# A nanobody against a DUF2218 domain-containing protein

The target is a DUF2218 domain-containing protein from Actinomycetes; the sequence used may be one domain of it.

Target sequence: MDTSVQVEARVTGAAAERAVEAFLEPLTHDPAADGAGGVRVHHWGGFTVESAPAADGDGWRLVLASAGEDGFDSVEGAADSLVDALRATPGEVRLSWRALPATRVTDADPDAL

Starting nanobody: QVQLAESGGGLVQAGGSLRLSCAASGRTFSTYSMGWFRQAPGKERDFVAGIYRTPPINYYADSVKGRFTITRDNYKNTLYLQMDSLKPEDTAVYYCKGLDTEGGRDNRYRVWGQGTLVTVSS

The predicted pose of the binder on its target:
Amino acid sequence: MDTSVQVEARVTGAAAERAVEAFLEPLTHDPAADGAGGVRVHHWGGFTVESAPAADGDGWRLVLASAGEDGFDSVEGAADSLVDALRATPGEVRLSWRALPATRVTDADPDAL
Amino acid sequence: QVQLAESGGGLVQAGGSLRLSCAASGRTFSTYSMGWFRQAPGKERDFVAGIYRTPPINYYADSVKGRFTITRDNYKNTLYLQMDSLKPEDTAVYYCKGLDTEGGRDNRYRVWGQGTLVTVSS
Repeated sequence: MDTSVQVEARVTGAAAERAVEAFLEPLTHDPAADGAGGVRVHHWGGFTVESAPAADGDGWRLVLASAGEDGFDSVEGAADSLVDALRATPGEVRLSWRALPATRVTDADPDAL
Repeated sequence: QVQLAESGGGLVQAGGSLRLSCAASGRTFSTYSMGWFRQAPGKERDFVAGIYRTPPINYYADSVKGRFTITRDNYKNTLYLQMDSLKPEDTAVYYCKGLDTEGGRDNRYRVWGQGTLVTVSS
């Protein structure tokens, strides 16, 4: 499988949108990879971020993913950057994490590298 | 600086168990994210399992989830990989990796062990 690490972040609180936008701002938006439901895809070095407003209207959902030998390192770097953006944002922000399977449930072919 | 040394590899029959250890020496590794990787002959090195500092979770490759367990003993400065229900496909050299992100540096400081061979016979 191509993806080696995949984690979900949930960002909630009154300042969640500002914190998420601050995190995404320095990343490279890939509008061709965007999806339904407000899903946006960004890239930074060797990782991708899928972001969307949470379906229940409470905060944001982000998926941090990377592949190969670098996946372990890249996802930690992305996670640190998200934490830094949250710390730098005035207002109430809460963050929680969940591990996702490394095998992506995506539109892409499972055999794709 | 930190040095890593793996031990516990060996020859085992399919269905068996092994416990790998990764001893860290030098400064504290409590600020490190730690992981196990493996490399079978002629293949690229694959991620097996990790304990992240950020996010604070354990993570497993799909192929080992439910069979392998990663743990860390900060007092002993040692990372462990308990490997149960071993398969011939698990045959590889297993490497321990540390990633230090303390100090806010853009580049992560990385350290690898020298590896320990695990051979699973059918």

The site spans a helix bearing the target's Phe72, Asp73, Glu76 and Asp80, neighbouring strands with Val5, Val7 and Trp97, and a loop around Pro101. Structures here are computed, and every verdict on binding is a prediction from a modelled interface, not a measurement.

Each round changes the nanobody and compares it with the reference, the best design so far. Numbering is sequential along each chain, not an antibody scheme.

## CDR2 between helix and strands

Round 1 makes p.Arg53Gly, at a residue that only grazes the target's Glu76. The variant scores below the reference. Glycine remains marginal, while binder Phe37 loses contact with target Phe72. Removing a positive charge near an acidic helix, or loosening the loop, may be responsible.

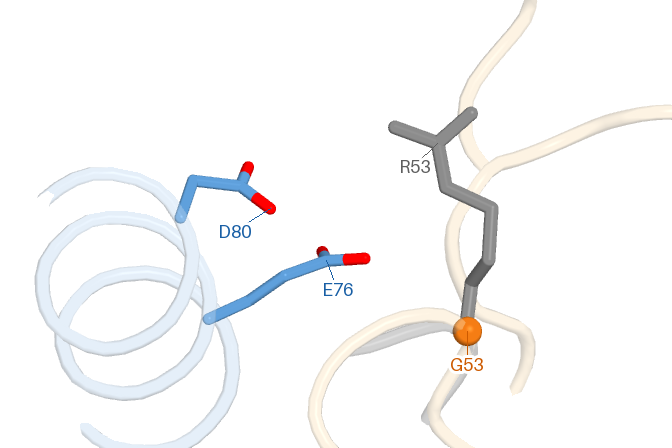
The p.Arg53Gly swap near target Glu76 and Asp80, with the old side chain gray, the new one orange and target residues blue. In every panel, a dashed line is a polar contact in that particular model; the text counts only contacts that most of the models share.

Binder Pro55 rests on the target's Val7, Ala79 and Trp97, and round 2 tries p.Pro55Tyr. This is predicted to be very damaging. No reliable binding arrangement emerges; the aromatic ring is probably too large for the space.

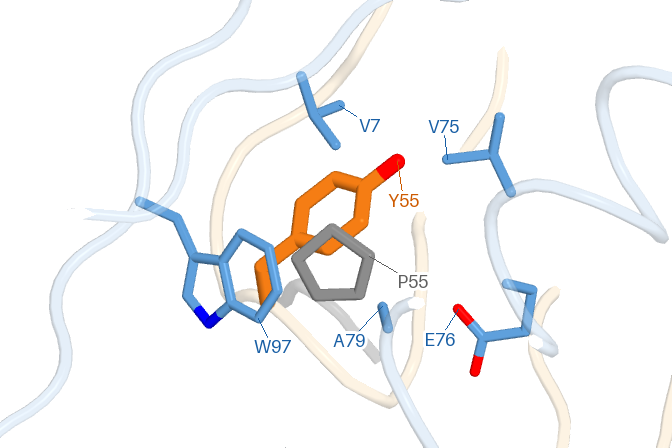
The p.Pro55Tyr swap with target Val7, Ala79 and Trp97.

Round 3 returns to the arginine beside target Glu76 with p.Arg53Lys. The swap is predicted to be tolerated, but is not kept. Lysine makes the same faint contact. Set beside glycine, this suggests that a long, positive side chain helps here.

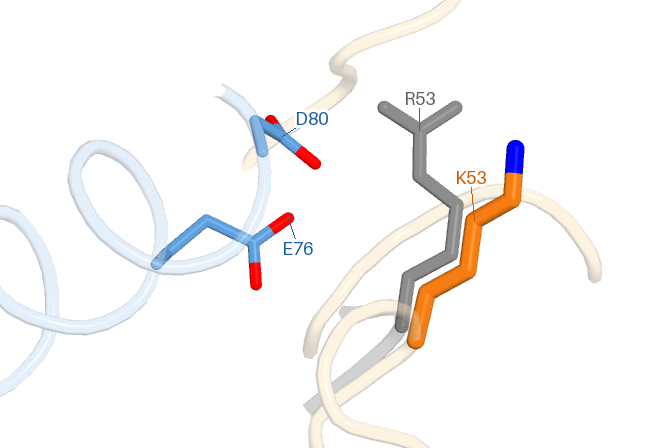
The p.Arg53Lys swap near target Glu76 and Asp80.

In round 4, p.Gly50Pro replaces a glycine that just brushes the target's Phe72. A much weaker binder is expected. Its placement is uncertain, perhaps because proline distorts the strand leading into CDR2.

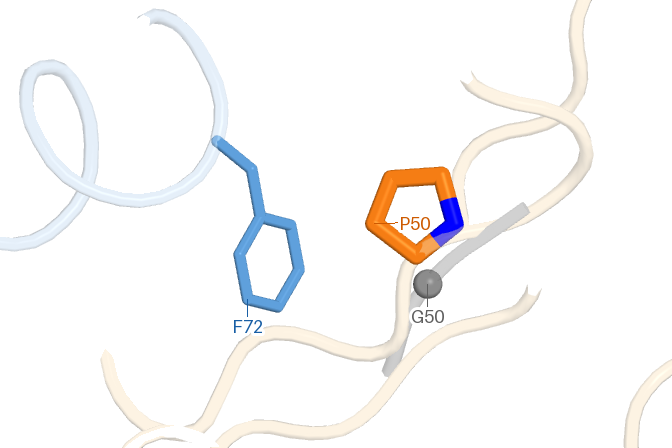
The p.Gly50Pro swap beside target Phe72.

Round 5 combines p.Ile51Leu, p.Pro56Gly and p.Tyr59Arg. Ile51 hardly reaches target Phe72, and Pro56 lies against target Trp97. Tyr59 covers the target's Val5 to Val7, Ala99 and Leu100, and hydrogen-bonds to the backbone of Gln6, Leu100 and Ala102. The trio scores far below the reference. With no dependable model, losing the tyrosine's network is a plausible cause, but the swaps cannot be separated.

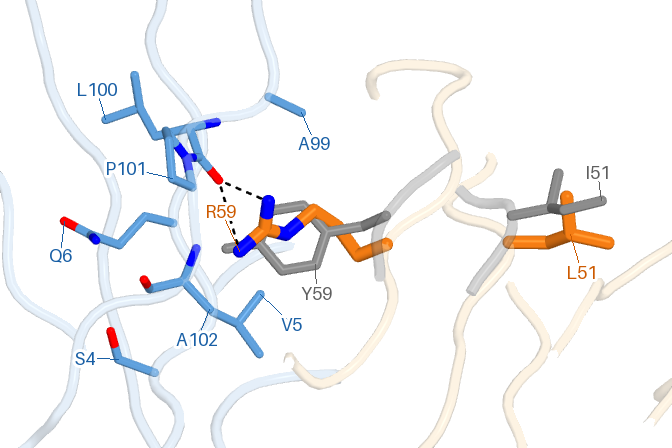
The p.Tyr59Arg and p.Ile51Leu swaps, with target Val5, Gln6, Leu100 and Ala102.

## CDR3 along the helix

Round 6 brings p.Thr101Val, p.Arg105Pro and p.Arg108Phe. Thr101 skims the target's Glu76 and Asp80, Arg105 has no steady partner, and Arg108 forms a salt bridge with Asp80. The set is predicted to be advantageous and becomes the reference. Val101 now meets target Glu76, Pro105 meets Gly77 and Asp80, and Phe108 meets Glu76 and Gly77. Nonpolar groups can lie close to a helix where glycine leaves it open, which may outweigh the lost salt bridge, though no single swap can be credited.

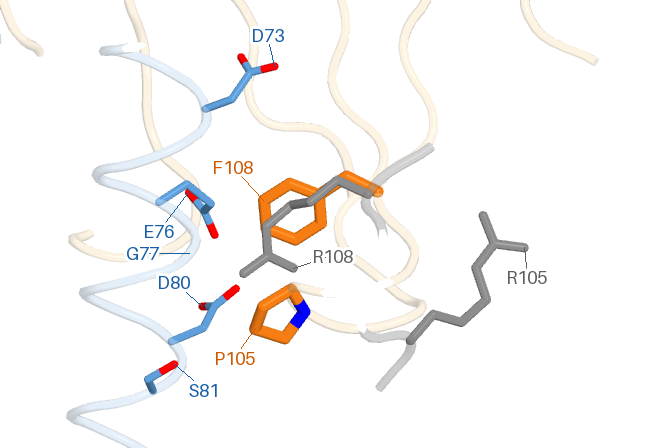
The p.Arg108Phe and p.Arg105Pro swaps, with target Glu76, Gly77 and Asp80.

Binder Arg110 makes a salt bridge with target Asp73, and round 7 tests p.Arg110Met. The design is expected to bind far more weakly. It cannot be placed with confidence. Methionine offers length without charge, so this ion pair probably matters.

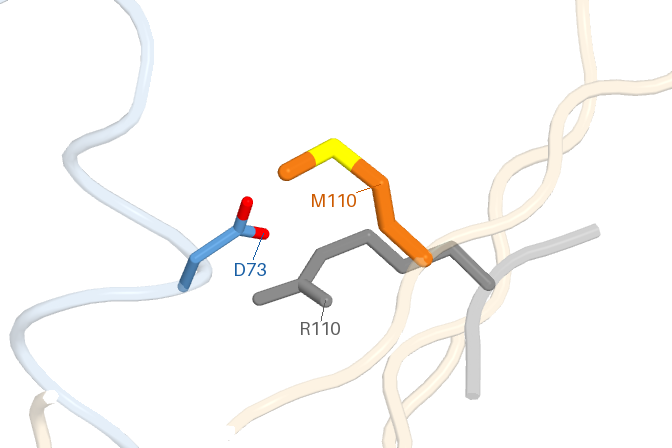
The p.Arg110Met swap beside target Asp73.

## Contacts on the helix face

Round 8 makes p.Thr54Asn. The threonine touches the target's Ala79 and Asp80, hydrogen-bonding to Asp80 and, through its backbone, to Glu76. The swap is predicted to be damaging. Asparagine keeps the Asp80 bond and adds one to the Ala79 backbone, but loses the Glu76 bond. Binder Arg53 gains salt bridges, while Pro105 and Phe108 lose some helix contact. Threonine's compact shape may seat the loops better.

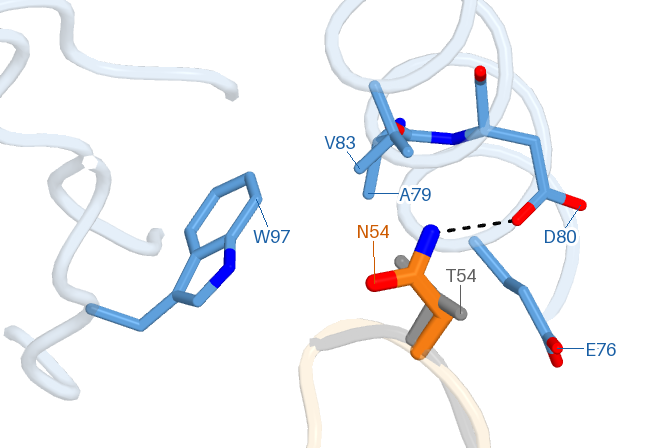
The p.Thr54Asn swap with target Glu76, Ala79 and Asp80.

Binder Tyr52 sits against the target's Val5, Phe72, Val75 and Glu76, and hydrogen-bonds to the Phe72 backbone. With p.Tyr52Ile, round 9 scores far below the reference. No trustworthy complex results; isoleucine supplies neither the ring nor the hydroxyl.

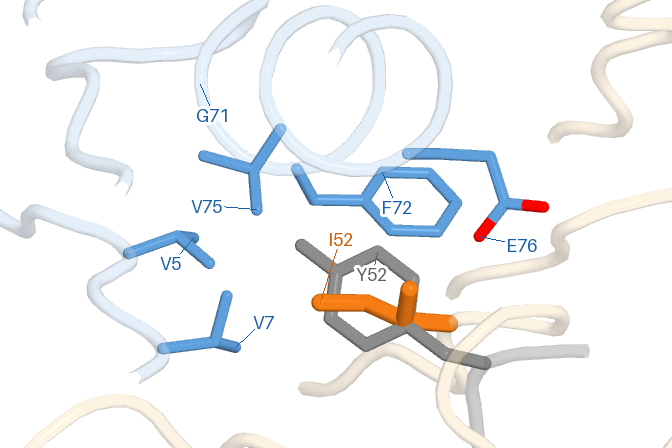
The p.Tyr52Ile swap with target Val5, Phe72, Val75 and Glu76.

Round 10 replaces the same tyrosine through p.Tyr52Leu. This is predicted to be severely damaging. The binding mode is again unresolved, suggesting that hydrophobicity alone cannot replace tyrosine's reach and hydrogen bond.

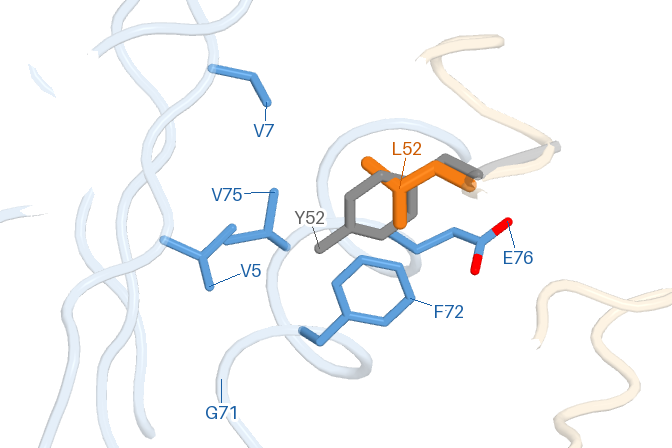
The p.Tyr52Leu swap with target Val5, Phe72, Val75 and Glu76.

In round 11, p.Phe108Ile removes a ring lying on target Glu76 and Gly77. It scores about level with the reference, which stays. Isoleucine only grazes target Asp73, so the ring's contacts appear dispensable.

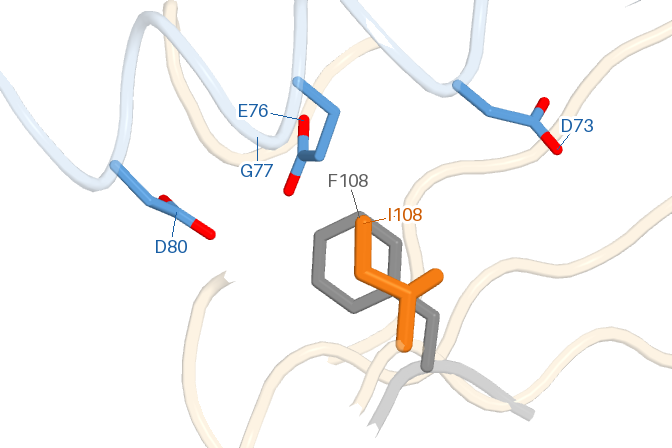
The p.Phe108Ile swap with target Asp73, Glu76 and Gly77.

Round 12 tries p.Ser33Lys in CDR1, where serine started out touching target Phe72 and hydrogen-bonding to Glu76. A far weaker binder is expected. The model finds no convincing fit. Despite the acid nearby, there is probably no room for lysine.

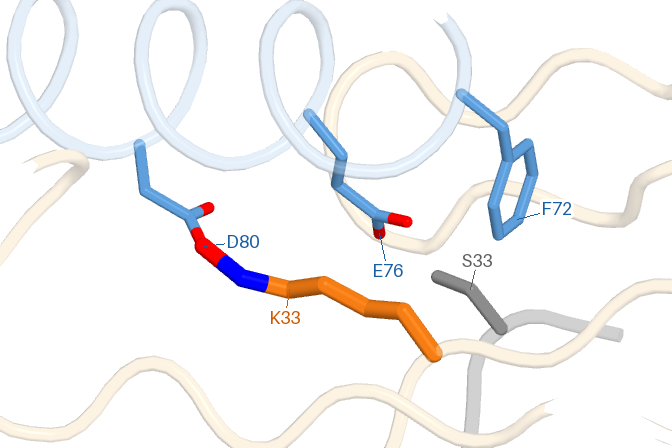
The p.Ser33Lys swap with target Phe72 and Glu76.

## The strands and the helix flanks

Binder Ile57 contacts the target's Val7 and Ala99, and round 13 introduces p.Ile57Leu. The variant scores above the reference and replaces it. Leucine lies along target Trp97, Arg98 and Ala99. Branching farther from the backbone seems to suit this strand.

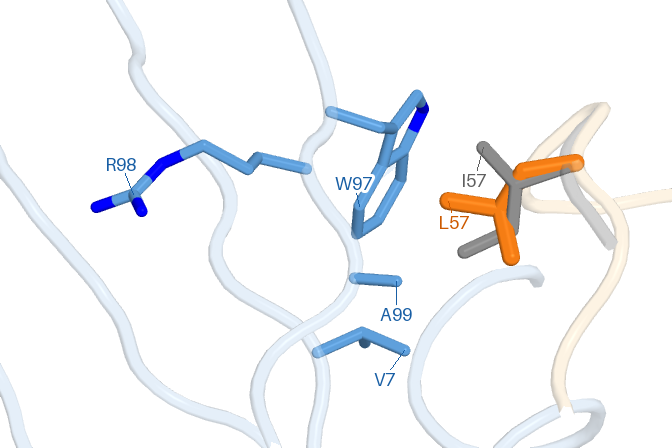
The p.Ile57Leu swap with target Val7, Trp97, Arg98 and Ala99.

Round 14, p.Pro105Arg, restores the original residue where proline now touches target Gly77. The reversal is predicted to be damaging. Arginine reaches the target's Asp80 and Ser81 and forms a salt bridge with Asp84, while binder Tyr59 loses target Val7. An exposed ion pair may not repay the cost of pinning down a long, flexible side chain.

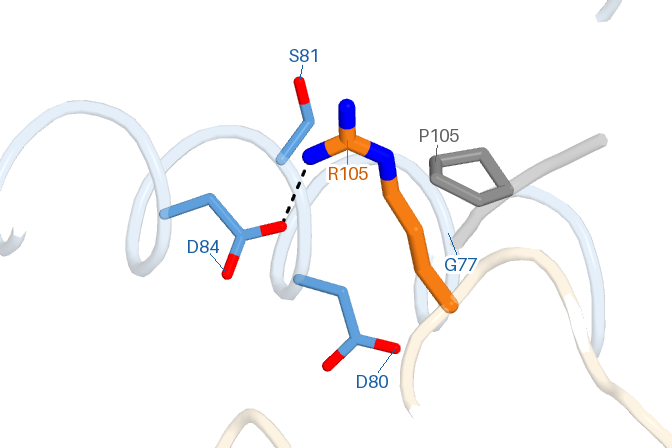
The p.Pro105Arg swap with target Gly77, Asp80, Ser81 and Asp84.

Round 15 revisits the glycine next to target Phe72 with p.Gly50Met. It scores far below the reference. Methionine finds no steady partner; binder Ser33 loses target Phe72, and binder Phe47 and Tyr52 lose target Val5. Together with proline, this suggests that added bulk here disturbs the surrounding fit.

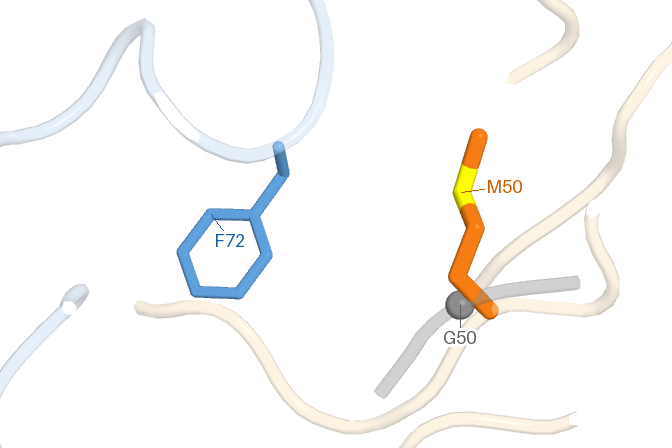
The p.Gly50Met swap beside target Phe72.

In round 16, p.Pro55Ile changes a proline now touching target Val7 and Trp97. The design is expected to be a stronger binder and becomes the reference. Isoleucine spans target Ala79 and Trp97. Binder Arg53 gains a salt bridge with target Glu76, and Thr54 shifts its hydrogen bond from Asp80 to Glu76 while reaching Val83. A medium aliphatic group apparently fills a space that tyrosine overfills.

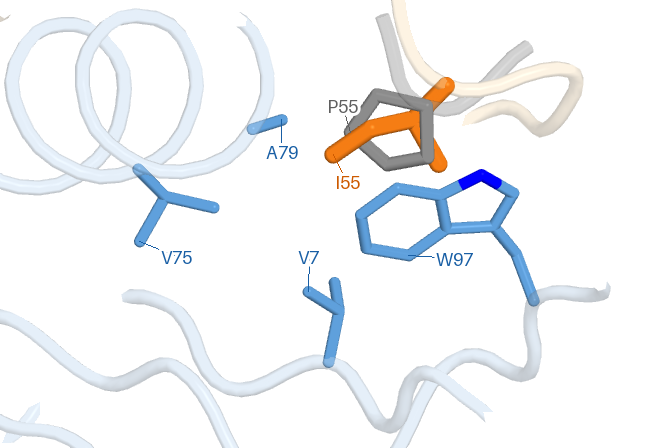
The p.Pro55Ile swap with target Val7, Ala79 and Trp97.

Round 17 combines p.Thr54Tyr, p.Leu57Gln and p.Pro105His. Thr54 holds the target's Glu76, Ala79 and Val83; Leu57 covers its Trp97 to Ala99; and Pro105 now meets its Trp44, Phe47 and Gly77. The combination is predicted to be highly damaging. All three new residues hydrogen-bond to the target, but position 54 loses its Glu76 bonds, and binder Arg45 loses a salt bridge with target Glu69, which binder Glu44 now approaches. The nanobody may have shifted, though blame cannot be assigned to one swap.

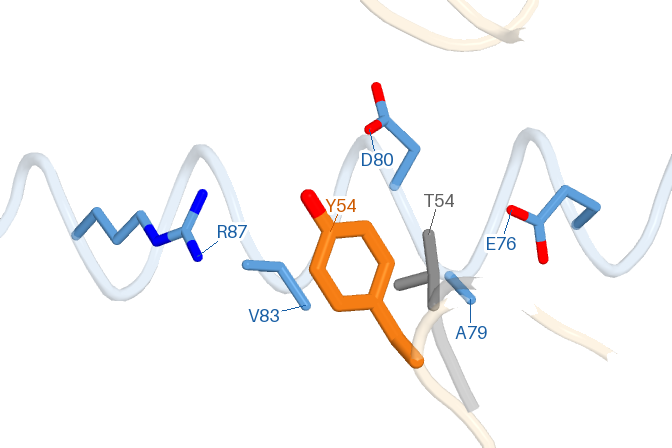
The p.Thr54Tyr swap with target Glu76, Ala79, Asp80 and Val83.

Round 18 applies p.Pro105Ser to that same proline against target Trp44, Phe47 and Gly77. The swap is predicted to be tolerated, and the reference stands. Serine merely brushes target Asp80, so compactness may matter more here than proline's particular contacts.

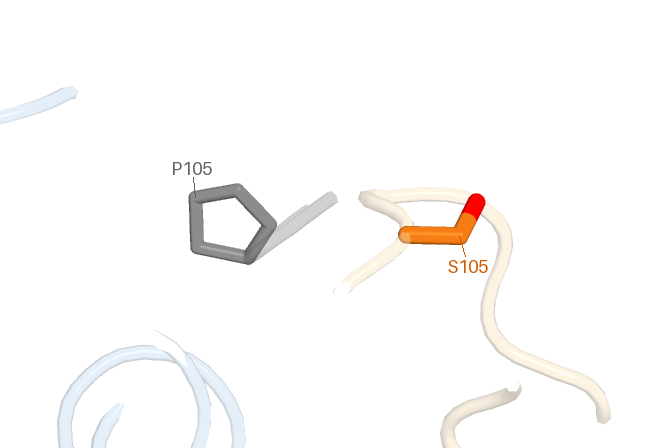
The p.Pro105Ser swap, with the old binder laid onto the new pose and no target residue close enough to draw.

## The whole interface

The best design is the reference from round 16, carrying p.Pro55Ile, p.Ile57Leu, p.Thr101Val, p.Arg105Pro and p.Arg108Phe. It scores far above the start, and its interface is modelled with confidence.

Final nanobody: QVQLAESGGGLVQAGGSLRLSCAASGRTFSTYSMGWFRQAPGKERDFVAGIYRTIPLNYYADSVKGRFTITRDNYKNTLYLQMDSLKPEDTAVYYCKGLDVEGGPDNFYRVWGQGTLVTVSS

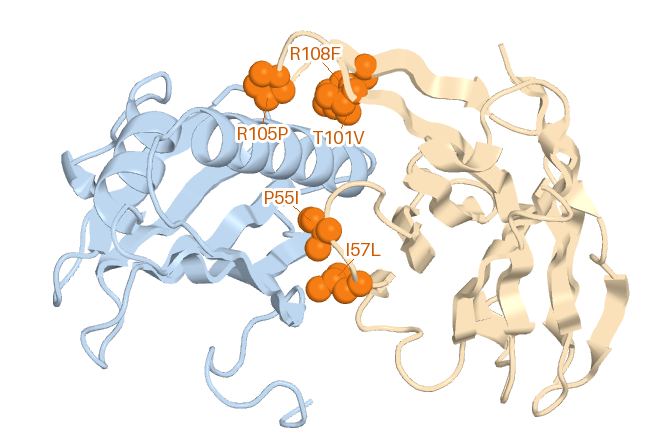
The final complex, with the target pale blue, the binder pale orange and side chains that differ from the start as orange spheres.

The predictions favor binder Tyr52 against target Phe72, with little bulk at neighbouring Ser33 and Gly50. On the acidic helix, they favor positive binder residues at 110, facing Asp73, and at 53, facing Glu76, alongside compact, hydrogen-bonding Thr54. Around target Trp97, they favor medium aliphatic side chains: binder Ile55 and Leu57.

Binder Tyr59 and Asp62 grip the target's loop backbone and Lys97 pairs with its Asp73, though none was changed alone. In CDR3, the predictions favor the nonpolar set at 101, 105 and 108, while accepting serine at 105 or isoleucine at 108. They argue against crowding positions 33, 50 and 55, replacing Tyr52 with an aliphatic residue, neutralizing Arg110, or adding positive charge simply because the helix is acidic.